Client: My target is a bacterial Bro-N domain-containing protein, possibly just one domain of it: MKNKKGIVPQNSFTEFLLYTTPNGKVKVEIFLRNETVWLTQDKIALLFGVQRPAITKHLKNIFESGELQENSVSSILEHTADDGKKYSTKFYNLDAIISVGYRVNSAQATHFRIWATQVLKEYI

My starting minibinder is: MSLREIFIVIIIAVIRFAFEKLNYIKNNFPDEEERKKALRRFRRAAREVVRRIIRELKREIERRRQ

How does it sit?

Consultant: Every structure and binding outcome here is a computed prediction, not a measurement. The binder has two helices. The first lays Ile8, Ile12, Ile15, Phe19 and Leu22 along a largely hydrophobic target surface that includes Leu17, Trp115, Phe112 and Ile98. The second forms salt bridges, from Arg43 to target Glu67, Arg47 to target Asp95, and Arg51 and Arg55 to target Glu35. This design is our reference until a variant improves on it.

Client: Does serine in place of the binder's Arg43 strengthen predicted binding?

Consultant: No, predicted binding weakens, and the variant's position is uncertain. Besides pairing with Glu67, the arginine hydrogen-bonds to the target's Ser99 and rests against its Asp95 and Ile98. Serine probably lacks the reach and charge to substitute.

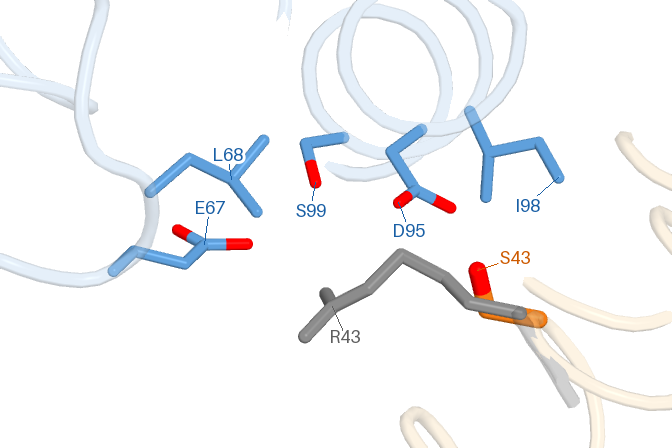
Serine in place of Arg43, overlaid on the reference pose near target Glu67, Asp95 and Ser99, with the old side chain gray, the new orange and target residues blue. Only one of the repeated predictions is pictured each time, with dashes for its possible hydrogen bonds; some don't hold up in repeat predictions, and the text doesn't count them.

Client: Would glutamine in place of Arg43, with tyrosine in place of Arg51, be a step backward?

Consultant: Yes, modelled binding worsens, with no reliable placement. Neither neutral replacement can form a salt bridge to the target's Glu67 or Glu35, though the two effects cannot be separated.

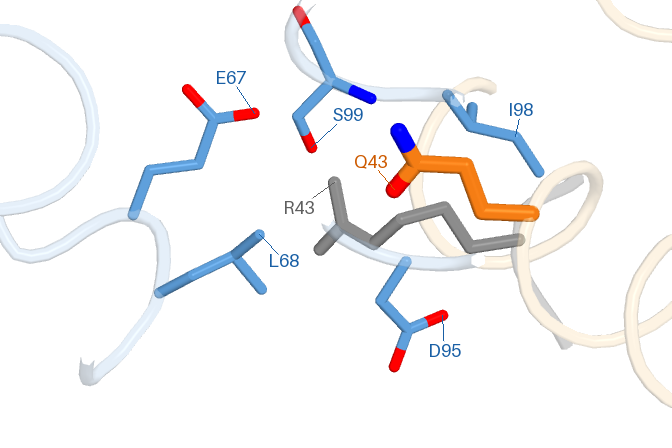
Glutamine in place of Arg43, overlaid on the reference pose near target Glu67, Asp95 and Ser99.

Client: Does valine in place of Phe42 give the target a stronger partner?

Consultant: Yes, a much stronger one is predicted. Phenylalanine presses on target Ile98, whereas valine only grazes it. Some contacts elsewhere go, but binder Phe19 now reaches Ile98, Ile15 meets target Leu94, and Ile12 meets target Val119. Removing the ring may let the first helix settle better. This becomes the reference.

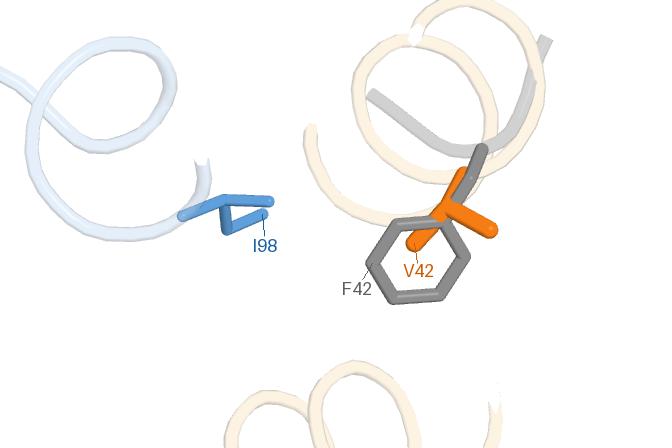
Valine in place of Phe42, beside target Ile98.

Client: Does a variant with tyrosine in place of Ile8 and aspartate in place of Ala18 bind more tightly?

Consultant: No, predicted binding is far weaker, and no dependable pose emerges. Ile8 lies against target Leu17, and Ala18 just brushes target Ile98. A bulky ring or a charge could each be unwelcome on these greasy surfaces.

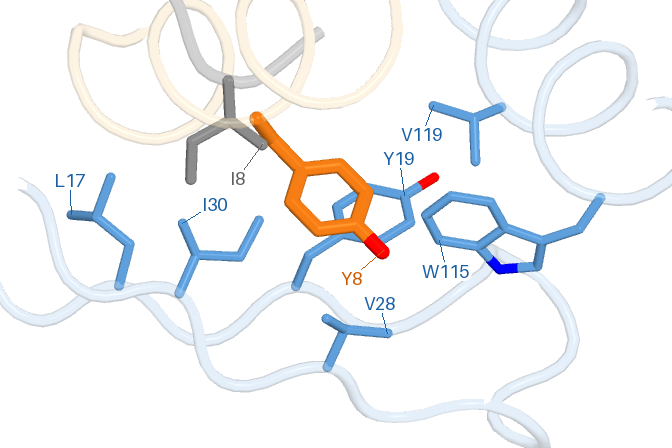
Tyrosine in place of Ile8, overlaid on the reference pose near target Leu17, Tyr19 and Ile30.

Client: Will the target be bound less tightly with leucine in place of Ile15 and glutamate in place of Arg35?

Consultant: Yes, less tightly in the prediction. Ile15 fits against the target's Leu94 and Phe112, which leucine only skims. The glutamate keeps the arginine's hydrogen bond to target Tyr102 and adds packing there. That hints at leucine's shape as the cost, without isolating it.

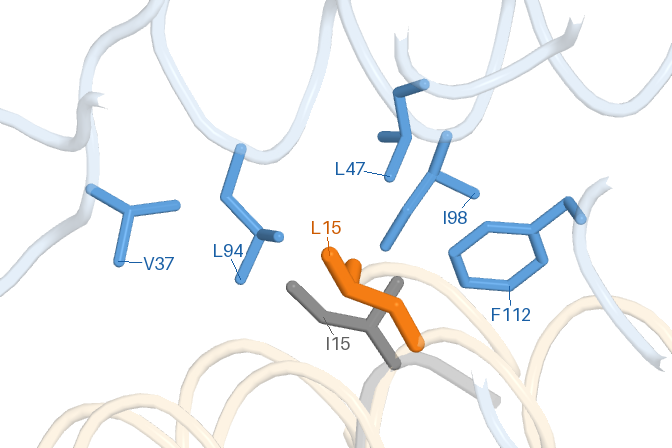
Leucine in place of Ile15, near target Leu47, Leu94 and Phe112.

Client: With aspartate in place of Lys26 and leucine in place of Ile61, does the binder attach better?

Consultant: No, it is predicted to attach far less well. Lys26 hydrogen-bonds to the target backbone at Tyr102 and Val104, while aspartate bonds only to Tyr102. Leucine keeps the contact with target Phe13. A negative charge may suit that backbone poorly, but either mutation could contribute.

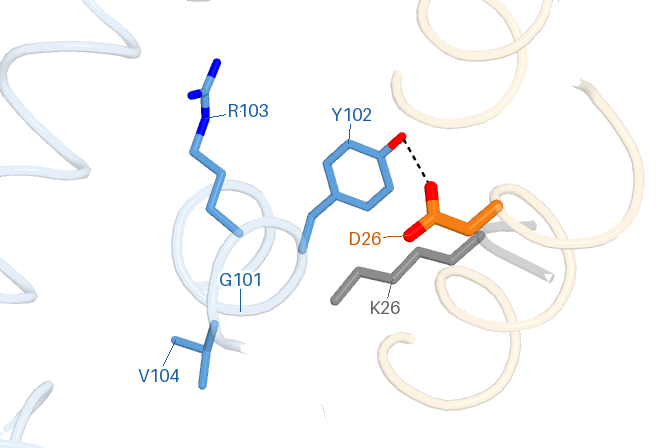
Aspartate in place of Lys26, near target Tyr102 and Val104.

Client: Does valine in place of Ile15 strengthen binding?

Consultant: No, computed binding gets weaker. Valine keeps target Phe112 but loses Leu94. Taken with the leucine variant, this suggests that isoleucine's length and branching both help it span the two.

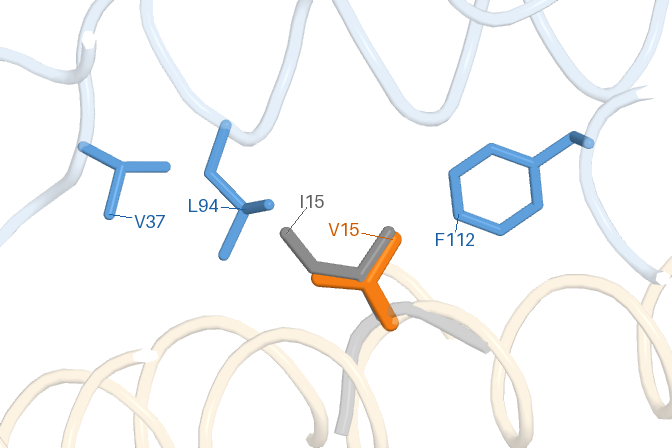
Valine in place of Ile15, near target Leu94 and Phe112.

Client: Would arginine in place of Ala18, with tyrosine in place of Lys26, be a step backward?

Consultant: Yes, a large one in the prediction, with the pose left unresolved. Arginine may crowd target Ile98, and tyrosine may not reproduce lysine's bonds to the target backbone. Their shares are unknown.

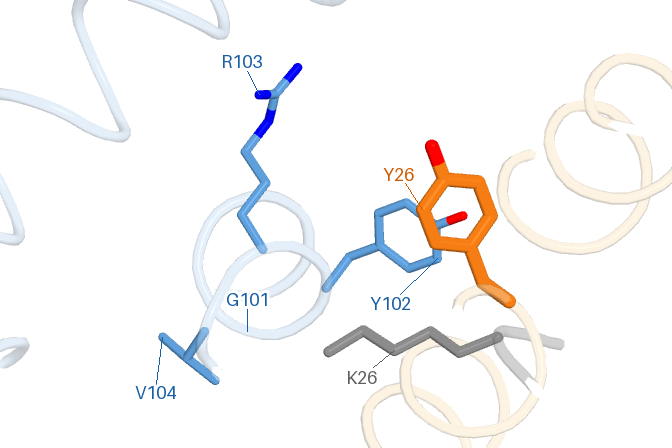
Tyrosine in place of Lys26, overlaid on the reference pose near target Tyr102 and Val104.

Client: Do valine in place of Ala13 and serine in place of Arg43 make a stronger partner?

Consultant: No, a far weaker one is expected, and its placement is doubtful. Serine again removes the charge that pairs with target Glu67. Valine adds bulk where alanine meets target Leu120, but its own effect is unclear.

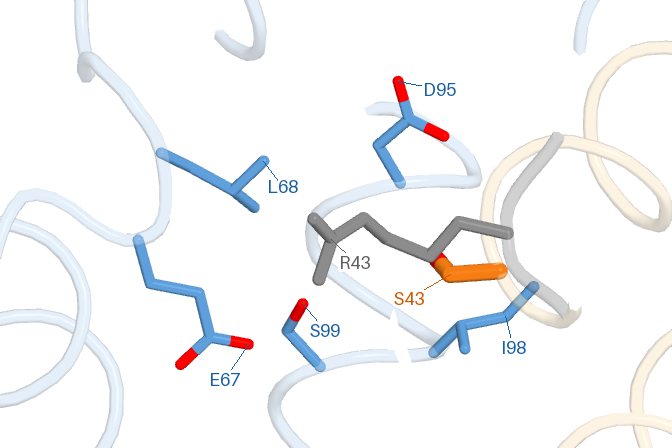
Serine in place of Arg43, overlaid on the reference pose near target Glu67, Leu68 and Asp95.

Client: Does a variant with methionine in place of Ile11 and alanine in place of Arg55 bind more tightly?

Consultant: No, modelled binding is much weaker, without a trustworthy pose. Ile11 nestles against the target's Leu32 and Val37, where flexible methionine may fit less well, and alanine cannot keep the salt bridge to target Glu35. Either could matter.

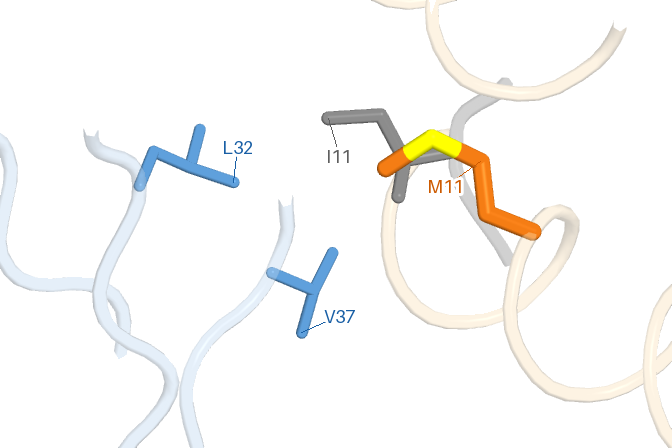
Methionine in place of Ile11, near target Leu32 and Val37.

Client: Will the target be bound less tightly with valine in place of Ile12 and arginine in place of Lys36?

Consultant: No, more tightly, by prediction. Valine keeps the contacts with the target's Trp115, Ala116 and Val119, and neither residue at binder position 36 touches the target consistently. The contacts don't explain the gain. Both mutations enter the reference.

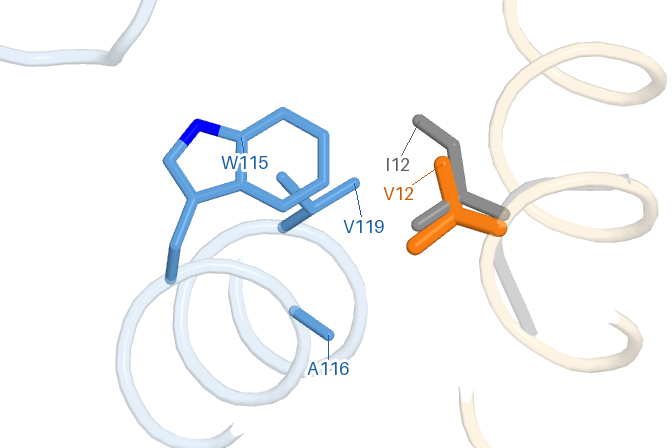
Valine in place of Ile12, near target Trp115, Ala116 and Val119.

Client: With histidine in place of Arg4 and valine in place of Phe19, does the binder attach better?

Consultant: No, predicted attachment is far poorer. Histidine loses the salt bridge to target Glu15 and the packing on Leu17. Phe19 touches the target's Phe48, Ile98, Gly101 and Phe112, of which valine keeps only Gly101. The binder shifts, and its Val12 leaves target Trp115 and Ala116. Neither mutation can be singled out.

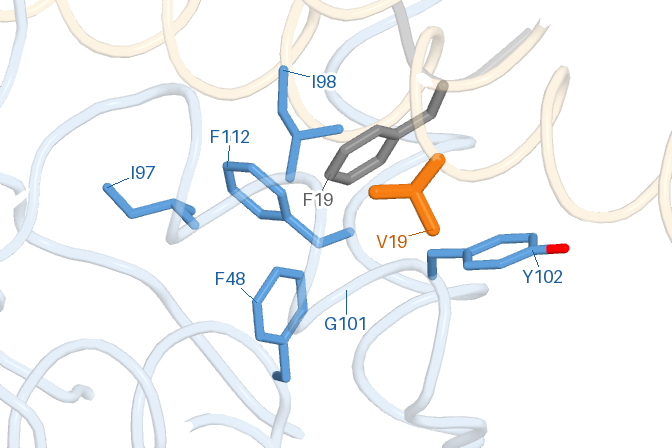
Valine in place of Phe19, near target Phe48, Ile98, Gly101 and Phe112.

Client: Does arginine in place of Val9 strengthen binding?

Consultant: No, predicted binding drops sharply. Valine sits against target Tyr123, while arginine gives that up and merely brushes target Thr20. A long, charged side chain seems ill suited to this hydrophobic patch.

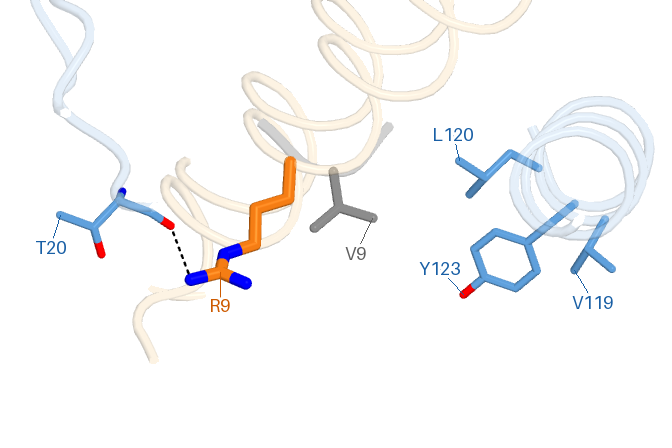
Arginine in place of Val9, near target Thr20, Leu120 and Tyr123.

Client: Would phenylalanine in place of Leu22, with isoleucine in place of Ala46, be a step backward?

Consultant: Yes, modelled binding worsens greatly, and the pose is uncertain. Leu22 rests on the target's Ile98 and Tyr102, and Ala46 lightly touches its Leu94 and Ile98. Both mutations add bulk around Ile98, so crowding is plausible.

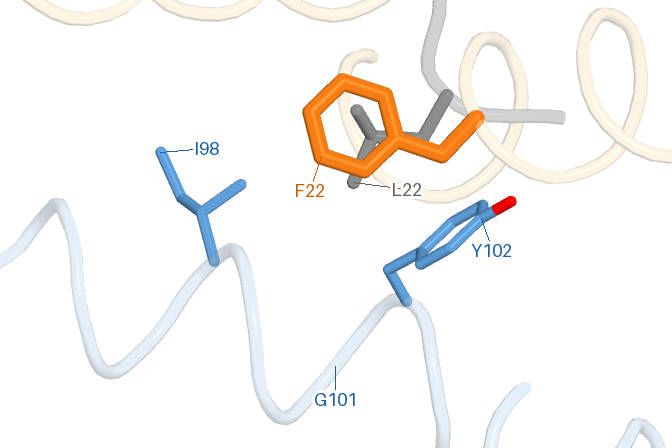
Phenylalanine in place of Leu22, near target Ile98, Gly101 and Tyr102.

Client: Do alanine in place of Phe19 and methionine in place of Leu22 make a stronger partner?

Consultant: Yes, a stronger one is predicted. Alanine gives up most of the ring's contacts and lies against the target's Gly101 and Tyr102, while methionine keeps leucine's hold on Ile98 and Tyr102. The binder shifts: its Val12 leaves target Trp115 and gains Tyr19 and Leu47, and its Ala13 meets target Phe112. The earlier variant with valine at 19 fares badly, so smallness alone is no explanation; this pair may permit a better seating. It becomes the reference.

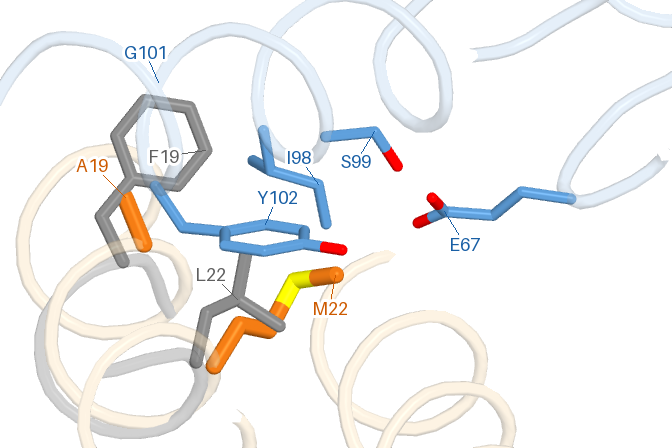
Alanine in place of Phe19 and methionine in place of Leu22, near target Ile98, Gly101 and Tyr102, with the old binder overlaid on the new pose.

Client: Does a variant with lysine in place of Asn23 and asparagine in place of Lys26 bind more tightly?

Consultant: No, predicted binding is essentially unchanged. Position 23 loses its hydrogen bond to the backbone of target Tyr102, while position 26 still leans on that residue. In this pose Lys26 already lacks its backbone bonds, which may make it easier to replace. The reference stays.

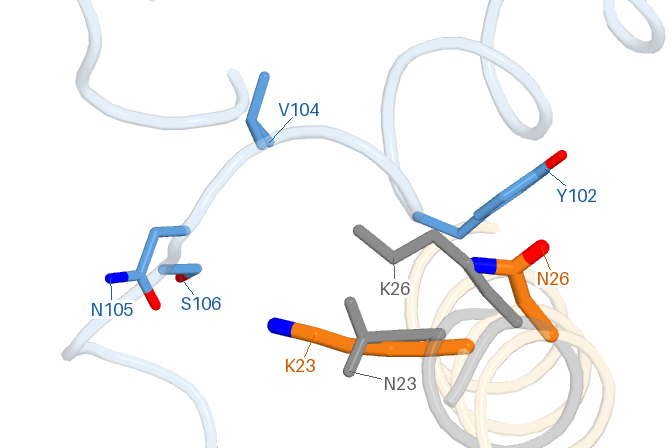
Lysine in place of Asn23 and asparagine in place of Lys26, near target Tyr102, Val104 and Asn105.

Client: Will the target be bound less tightly with valine in place of Ile10 and tryptophan in place of Arg51?

Consultant: Yes, far less tightly in the prediction. Valine preserves the contact with target Leu120. Tryptophan touches and hydrogen-bonds to target Glu35 but cannot form the salt bridge. As with tyrosine there, lost charge is a plausible but unisolated cause.

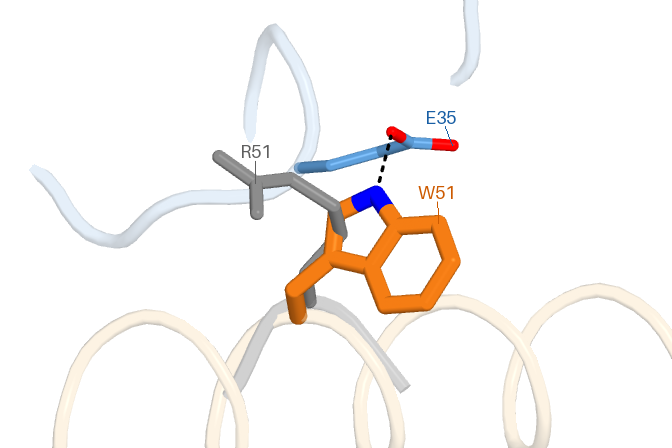
Tryptophan in place of Arg51, beside target Glu35.

Client: With lysine in place of Arg16, does the binder attach better?

Consultant: No, it is expected to attach about as before. Lysine keeps the packing on target Phe112 and drops a hydrogen bond to the backbone of target Leu47, which apparently adds little.

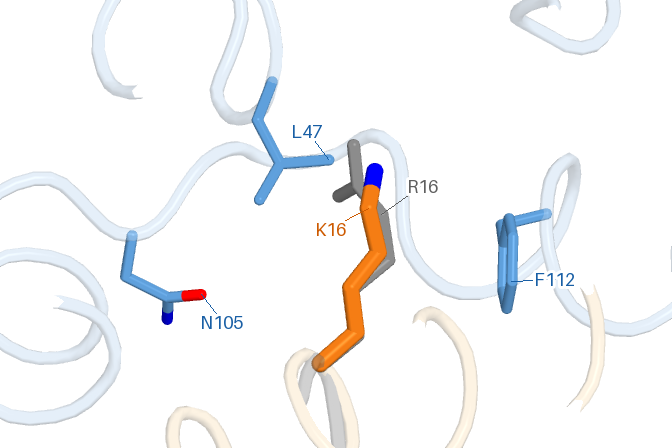
Lysine in place of Arg16, near target Leu47 and Phe112.

Client: Does lysine in place of Arg16, with phenylalanine in place of Leu39, strengthen binding?

Consultant: No, computed binding stays about the same. Lysine behaves as before. Phenylalanine sits more fully against the target's Glu67 and Tyr102 than leucine does, but binder Ile15 and Arg43 lose their packing on target Ile98, perhaps offsetting that.

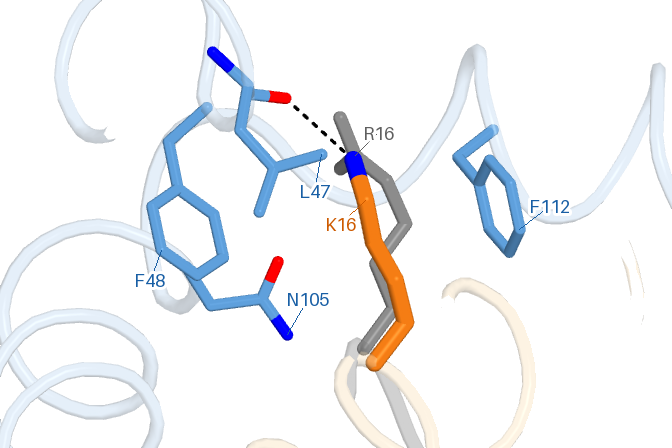
Lysine in place of Arg16, near target Leu47, Phe48 and Phe112.

Client: Which design is best overall?

Consultant: The reference, carrying Val12, Ala19, Met22, Arg36 and Val42. It is predicted to bind far better than the start, with a confidently modelled interface. Its sequence is: MSLREIFIVIIVAVIRFAAEKMNYIKNNFPDEEERRKALRRVRRAAREVVRRIIRELKREIERRRQ

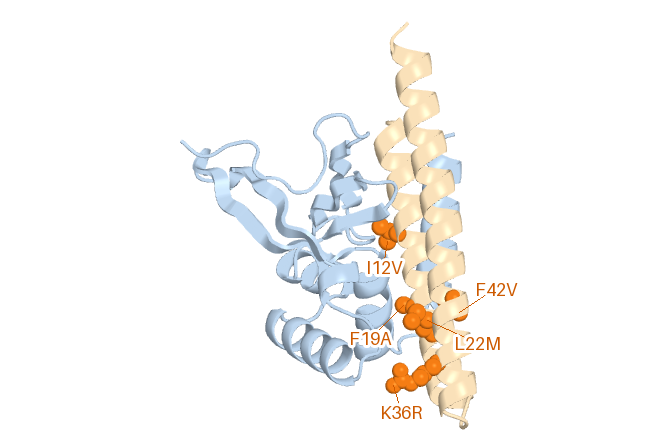
The whole final complex, with the target pale blue, the binder pale orange and the side chains that differ from the start as orange spheres.

Client: What does this target want from a binder?

Consultant: The predictions favor a hydrophobic first helix of modestly sized side chains: Ile8 against target Leu17, Val9 against Trp115, Ile11 against Leu32, Val12 against Phe112 and Ile15 against Leu94. Around the target's Ile98 and Tyr102, they favor binder Ala18, Ala19 paired with Met22, and valine over phenylalanine at 42.

They also favor keeping the arginines that meet target acids: Arg43 at Glu67 most clearly, and, on evidence from paired mutations, Arg51 and Arg55 at Glu35 and Arg4 at Glu15. Binder positions 16, 23 and 39 appear more tolerant. The predictions argue against charge on the hydrophobic face, shortening Ile15, neutralizing those arginines, or crowding target Ile98.